# An antibody Fv on the helical face of a Spo0A-like domain

The surface covered by this antibody is mostly helical, with a row of charged side chains flanked by small hydrophobic patches. It belongs to a Spo0A C-terminal domain-containing protein from Pumilibacter, named for the sporulation initiation factor. Every structure here is predicted, and every binding outcome is computed from those structures, not measured.

Target sequence: MEKQVTRMTVQRLLISLGVTPKSNGYRYLTSAIMIKLEKRPGDVTMLRLCEQLGAENNATAASVERSMRFAIERAYNLNKLSGINDLFNAYVITKSPTLSDFIMYLVEYLDSFYQFDDLRIV

Starting Fv: VH: EVQLQESGPGLVKPSQSLSLTCTVTGYSITDDFYWNWLRQLPGNKLEWMGYINYLGITDYNPSLKRRISITRDTSKNQFFLQLNSVTTEDTATYYCARNSYDILWAMEYWGQGTSVTVSS VL: DIQMTQTTSSLSASLGDRVTISCRASQDIGKYLNWYQQKPDGTVKLLIYYASKLQSGVPSRFSGSGSGTDYSLTISNLDQDDIATYFCQQAYDDVLTFGGGTKLEIK

Antibody residues carry H: for the heavy chain or L: for the light chain, and unprefixed residues belong to the target. Numbering is sequential along each chain. Each mutant is compared with the parent sequence, the best design up to that point.

## Arg66 and the Leu47 patch

The first mutant combines H:D59W with L:D94Y, and its predicted affinity falls sharply. In the parent sequence these aspartates, in CDR-H2 and CDR-L3, both form salt bridges with Arg66, and H:Asp59 also lies against Ala62. The mutant cannot be placed reliably on the target. Losing both charges, adding two bulky rings, or both may be responsible.

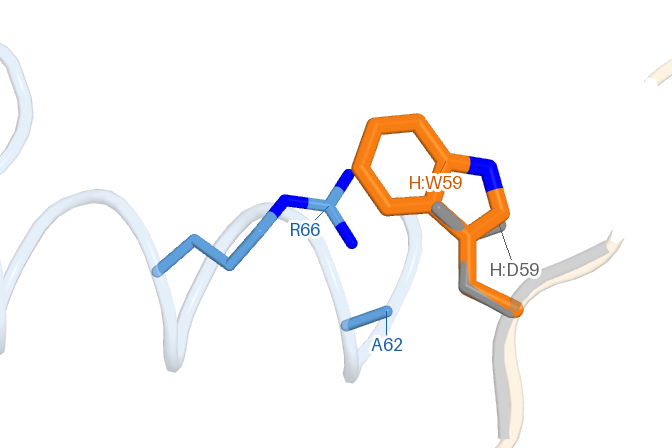
H:D59W beside Ala62 and Arg66, laid onto the parent's pose, with the old side chain gray, the new one orange and target residues blue. In every panel, a dashed line is a polar contact in that particular model; some don't hold up in repeat predictions, and the text doesn't count them.

H:I57V is predicted to bind far more weakly. H:Ile57 of CDR-H2 nestles among Leu47, Cys50, Ala61, Ala62 and Glu65, whereas the valine mutant finds no convincing binding mode. Valine is just one carbon smaller, which suggests that this largely nonpolar patch needs a side chain long enough to reach into it.

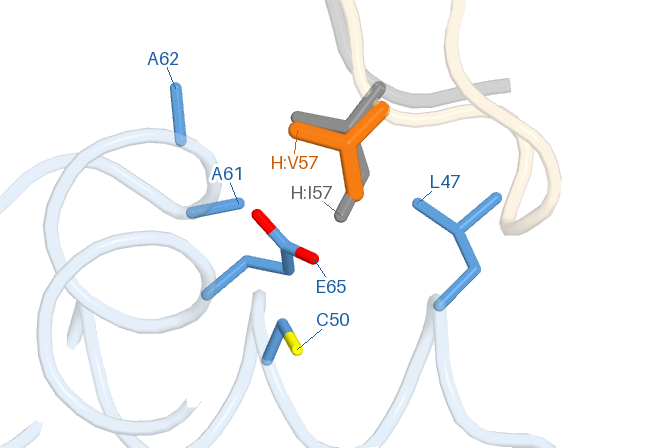
H:I57V among Leu47, Cys50, Ala61, Ala62 and Glu65.

With H:W105F in CDR-H3, computed binding goes up. Phenylalanine rests against Arg66 just as tryptophan does. Elsewhere H:Leu104 gains contact with Phe70, while H:Tyr34 loses its packing against Glu65. The smaller ring may let the loop settle more comfortably, and this mutant becomes the parent sequence.

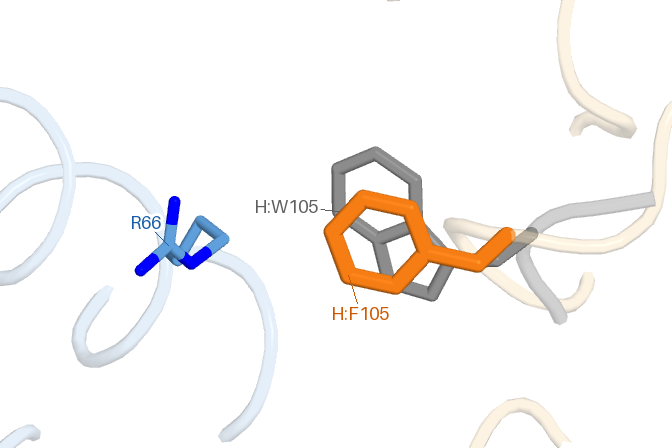
H:W105F next to Arg66.

## Around Glu65, Arg69 and Phe70

Together, H:Y34D, H:D102T and L:Y32F are predicted to impair binding severely. H:Tyr34 of CDR-H1 hydrogen-bonds to Glu65 and leans on Arg66. Aspartate there gains a salt bridge with Arg69 but puts negative charge close to Glu65, and H:Leu104 slips off Arg69. Position H:102 only grazes Glu73 and Asn77 with either residue, and L:32 keeps its contact with Phe70. Repulsion from Glu65 is therefore a plausible cause, though it is not isolated.

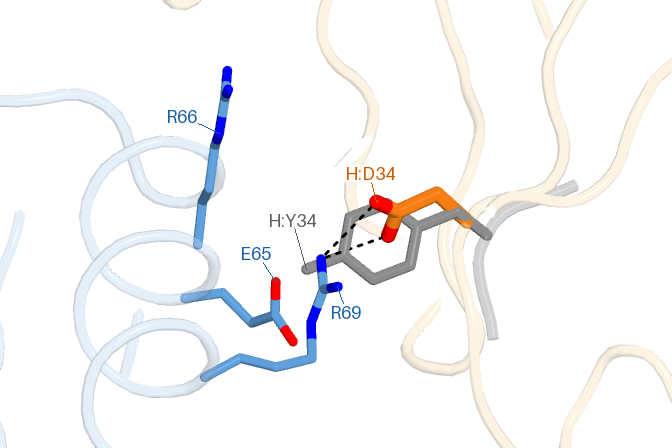
H:Y34D with Glu65, Arg66 and Arg69.

The mutant bearing H:D59K, L:Y32F and L:D94L shows a steep drop in predicted affinity. Its position on the target is uncertain, so the fate of the L:32 contact with Phe70 is unknown. Both acidic partners of Arg66 are again removed, and one becomes a lysine that would be expected to repel it.

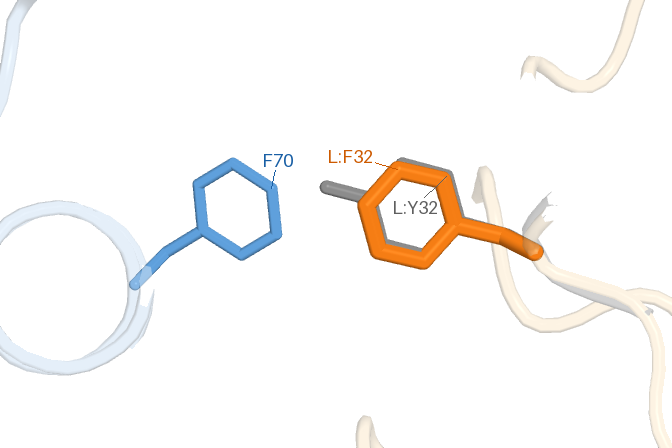
L:Y32F beside Phe70, laid onto the parent's pose.

Computed binding goes down markedly with H:D32F and H:Y51V. In the parent sequence, H:Asp32 of CDR-H1 pairs with Arg69 and touches Thr98, while H:Tyr51 of CDR-H2 hydrogen-bonds to Arg66. No dependable complex emerges for the mutant. Neither nonpolar replacement can offer such bonds to an arginine, but their separate costs are unknown.

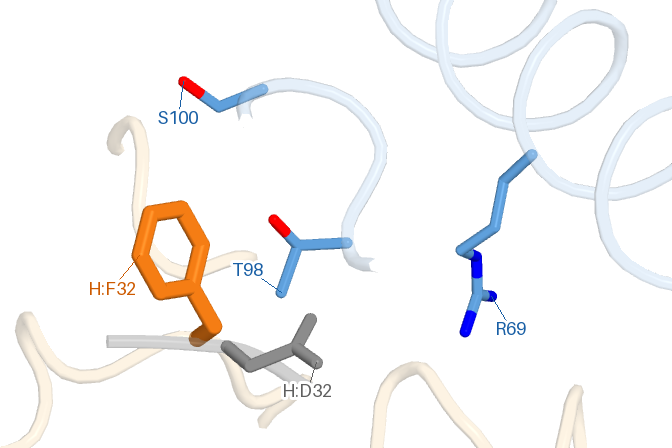
H:D32F near Arg69, Thr98 and Ser100.

## CDR-H2 and the nonpolar patch

H:I57H with H:L104P is predicted to bind much more weakly. The first mutation puts a polar ring where isoleucine meets Leu47 and its neighbours. The second removes a leucine that lies across Arg69 and Phe70, and it constrains the CDR-H3 backbone. Either could explain why the model fails to settle on an arrangement.

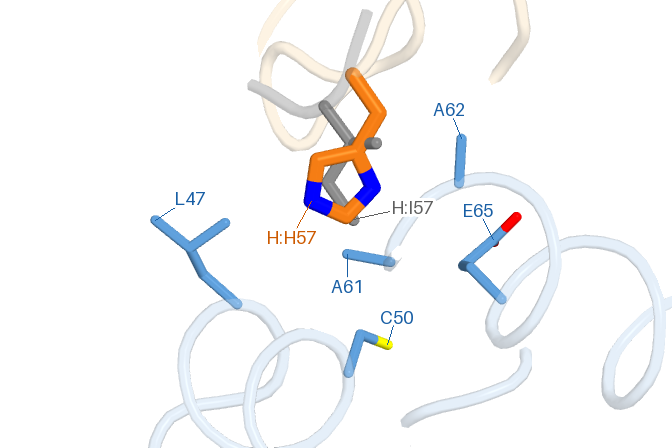
H:I57H facing Leu47, Cys50, Ala61, Ala62 and Glu65.

Predicted affinity falls a long way with H:L55F alone. H:Leu55 sits against Met46, and the phenylalanine mutant yields no trustworthy complex. Both residues are hydrophobic, so shape is the likelier problem: a broad, rigid ring may not fit where leucine does.

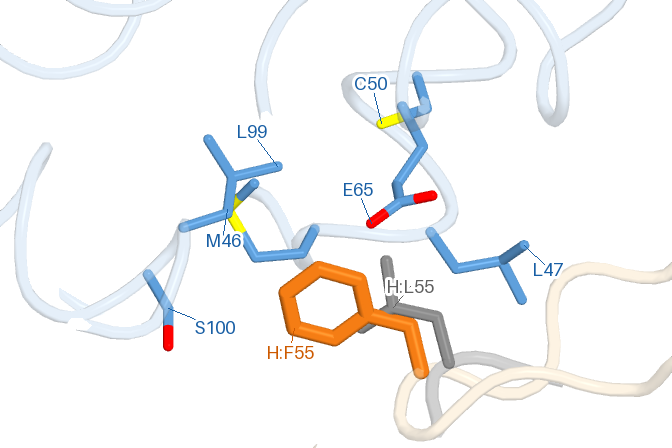
H:L55F with Met46, Leu47 and Leu99 among the surrounding target residues.

The combination of H:Y51A, H:I57N and H:F105S is predicted to impair binding greatly. It strips two aromatic residues from around Arg66 and offers a polar amide to the Leu47 patch. The Fv no longer docks in a well-defined way, probably because so much packing surface disappears at once.

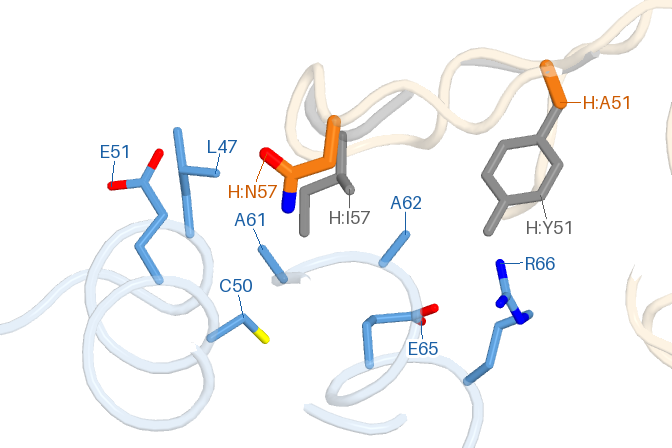
H:I57N and H:Y51A near Leu47, Ala62, Glu65 and Arg66, laid onto the parent's pose.

A mutant with H:I57L, L:G30E and L:K53R is predicted to bind far more tightly. H:Leu57 holds Leu47, Ala61 and Ala62, although it gives up Cys50 and Glu65. In CDR-L1, where glycine makes no lasting contact, L:Glu30 forms a salt bridge with Arg74. In CDR-L2, L:Arg53 hydrogen-bonds to Asn77, which lysine only brushes.

Other residues adjust as well. L:Tyr50 meets Asn77, H:Leu55 reaches Leu47 and H:Tyr34 regains its packing on Glu65, while H:Tyr51 loses its bond to Arg66 and H:Asp59 leaves Ala62. The new light-chain contacts are an attractive explanation, but no mutation is tested alone. All three pass into the parent sequence.

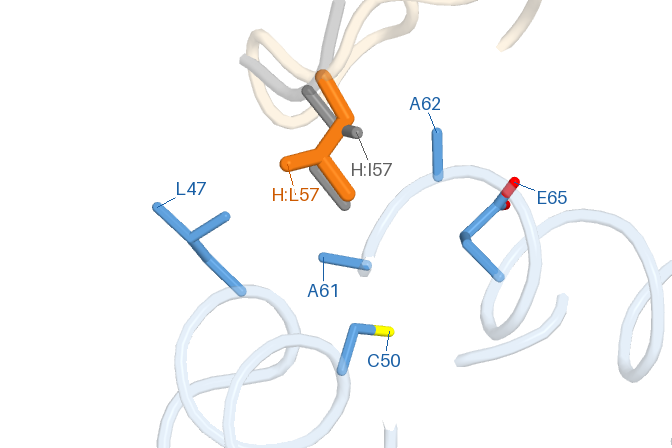
H:I57L among Leu47, Cys50, Ala61, Ala62 and Glu65.

## The loops facing Arg66 and Asn77

L:D94G leaves predicted affinity about the same. The aspartate provides a salt bridge, packing and a backbone hydrogen bond to Arg66. Glycine hardly reaches that arginine, and the backbone bond from neighbouring L:Asp93 also vanishes. These contacts appear dispensable here, perhaps because other residues still surround Arg66. The parent sequence is retained.

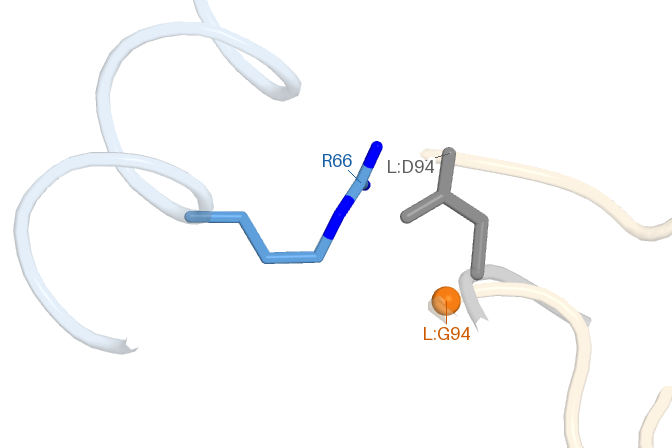
L:D94G beside Arg66.

H:T58S with H:I103L is predicted to improve binding. Position H:58 just skims Ala62 before and after, and H:Leu103 loses the contact that isoleucine makes with Glu73, so the mutated residues do not themselves explain the gain. It may be indirect: H:Tyr51 now packs against Ala62 and hydrogen-bonds to its backbone, and H:Asp59 returns to Ala62, although H:Asn53 loses a bond to Glu65. Both mutations are carried forward.

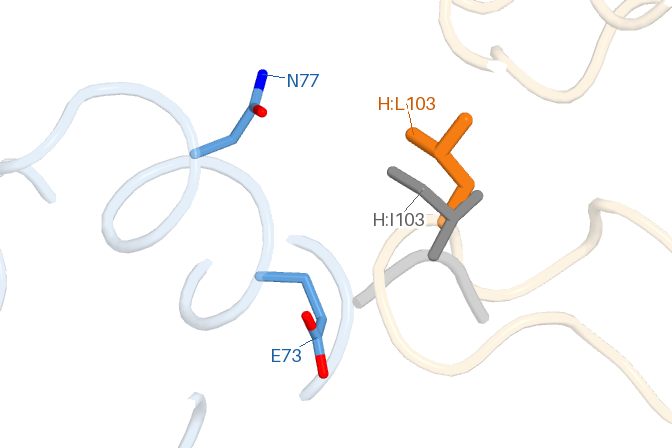
H:I103L near Glu73 and Asn77.

Computed binding holds roughly level with H:Y51D, H:D59M and L:D94E. H:Asp51 trades the tyrosine's contacts with Ala62 and Arg66 for a salt bridge to Arg66. H:Met59 extends from Ala62 across Ser63 and Arg66, L:Glu94 leaves the arginine to hydrogen-bond with Ser63, and H:Asn53 regains Glu65. Arg66 can apparently take its acidic partner from more than one position. These mutations are not kept.

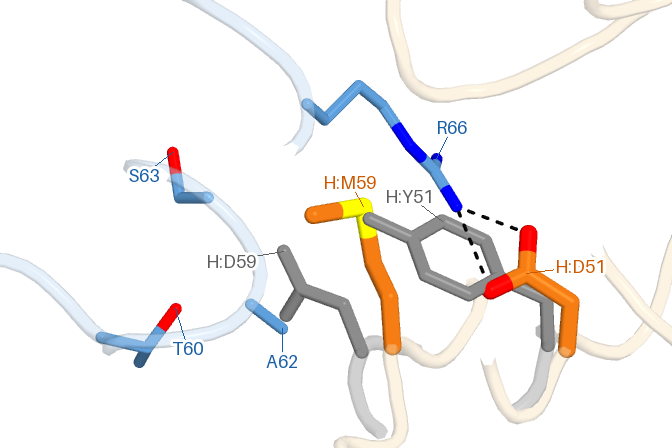
H:D59M and H:Y51D with Thr60, Ala62, Ser63 and Arg66.

Predicted affinity rises with H:N99D and H:L104S, both in CDR-H3. Asparagine has no persistent contact, but H:Asp99 forms a salt bridge with Arg66 as L:Asp94 loses its own. H:Ser104 exchanges the leucine's packing on Arg69, Phe70 and Glu73 for a hydrogen bond to Asn77. Meanwhile H:Tyr54 bonds to Arg69, H:Asp59 touches Thr60, and H:Tyr101 shifts from Lys95 and Ser96 to Arg69. Better polar pairing may outweigh the lost packing, and the two mutations join the parent sequence.

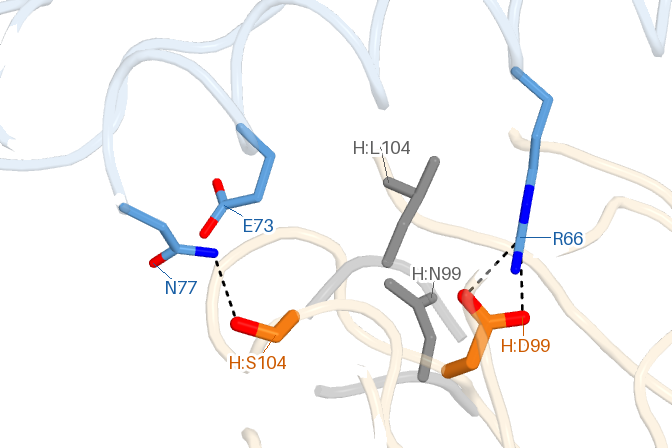
H:L104S and H:N99D with Arg66, Glu73 and Asn77, the old binder laid onto the new pose.

The mutant carrying H:L57H and H:D99S is predicted to bind more weakly. Histidine preserves the leucine's contacts and adds packing and a hydrogen bond with Glu51. Serine, however, abandons Arg66, while H:Tyr54 loses its bond to Arg69 and H:Asp59 lets go of Thr60. The missing salt bridge is a reasonable suspect, but a cost from histidine cannot be excluded.

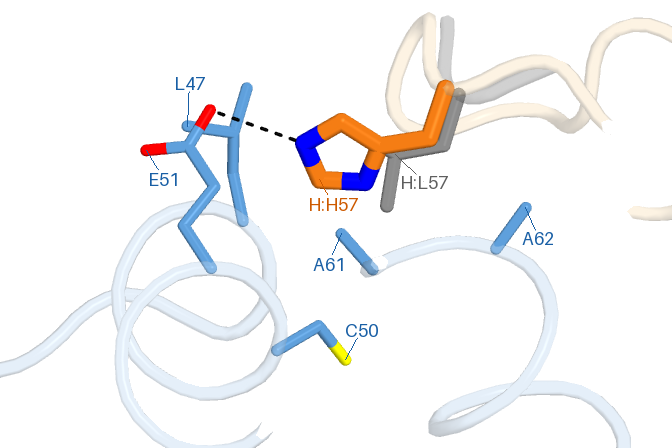
H:L57H with Leu47, Cys50, Glu51, Ala61 and Ala62.

## Aromatic contacts at Phe70 and Glu65

L:Y92I makes little difference to computed binding. Isoleucine at this CDR-L3 position lies against Phe70 as tyrosine does, and H:Asp59 loses its packing on Thr60. Nonpolar surface seems sufficient here, with or without a ring. The parent sequence keeps its tyrosine.

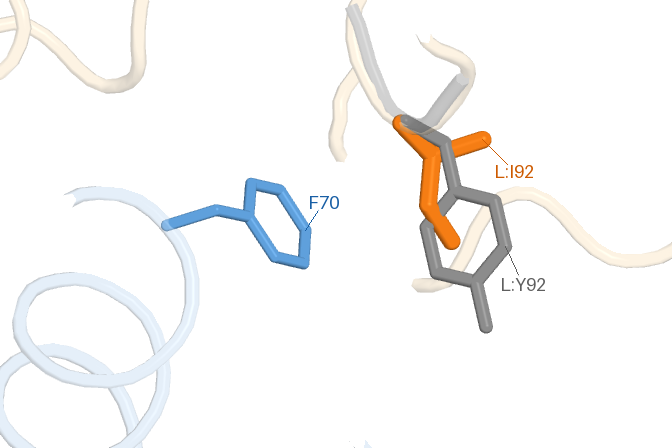
L:Y92I against Phe70.

With H:Y54W in CDR-H2, predicted affinity is essentially unchanged. Tryptophan keeps a hydrogen bond to Glu65 and reaches Met46, but gives up the tyrosine's packing on Glu65 and bond to Arg69. H:Asn53 gains a bond to Glu65, and H:Asp59 loses its packing on Thr60. Gains and losses appear to balance, and the mutation is not adopted.

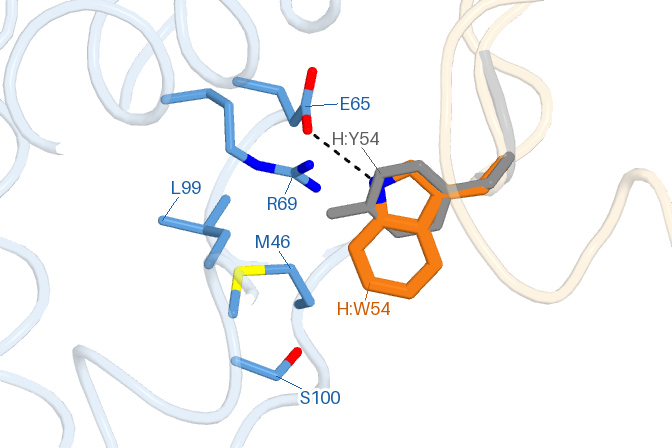
H:Y54W with Met46, Glu65, Arg69, Leu99 and Ser100.

## The interface as a whole

The best design carries H:I57L, H:T58S, H:N99D, H:I103L, H:L104S, H:W105F, L:G30E and L:K53R. Its interface is modelled with confidence, and it is predicted to bind far more tightly than the starting Fv.

Final Fv: VH: EVQLQESGPGLVKPSQSLSLTCTVTGYSITDDFYWNWLRQLPGNKLEWMGYINYLGLSDYNPSLKRRISITRDTSKNQFFLQLNSVTTEDTATYYCARDSYDLSFAMEYWGQGTSVTVSS VL: DIQMTQTTSSLSASLGDRVTISCRASQDIEKYLNWYQQKPDGTVKLLIYYASRLQSGVPSRFSGSGSGTDYSLTISNLDQDDIATYFCQQAYDDVLTFGGGTKLEIK

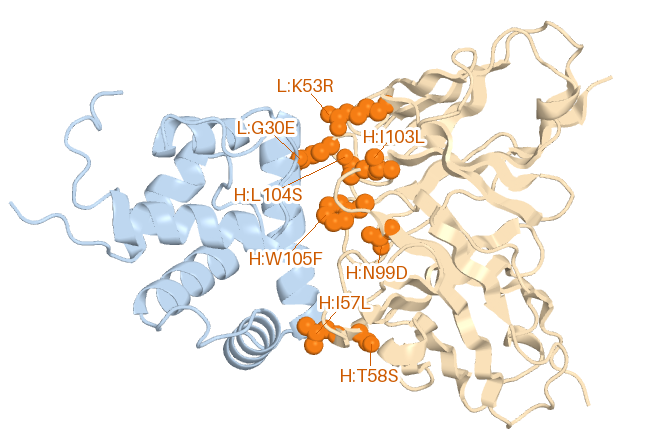
The final complex, with the target pale blue, the binder pale orange and side chains that differ from the start shown as orange spheres.

The predictions favor acidic partners for the target's arginines: H:Asp99 for Arg66, H:Asp32 for Arg69 and L:Glu30 for Arg74. Aromatic residues pack around these charges, with H:Phe105 spanning Arg66, Arg69, Phe70 and Glu73, H:Tyr51 covering Ala62 and Arg66, and H:Tyr101 on Arg69. Glu65 suits neutral hydrogen-bond donors at H:34 and H:54. Asn77 takes hydrogen bonds from H:Ser104, L:Tyr32 and L:Arg53, while Phe70 accepts either tyrosine or isoleucine at L:92. The patch formed by Met46, Leu47, Ala61 and Ala62 is well served by leucines at H:55 and H:57.

The clearest things to avoid, according to the predictions, are valine at H:57 and phenylalanine at H:55. Evidence from combined mutations also argues against polar residues at H:57, negative charge beside Glu65, and leaving Arg66 without an acidic neighbour.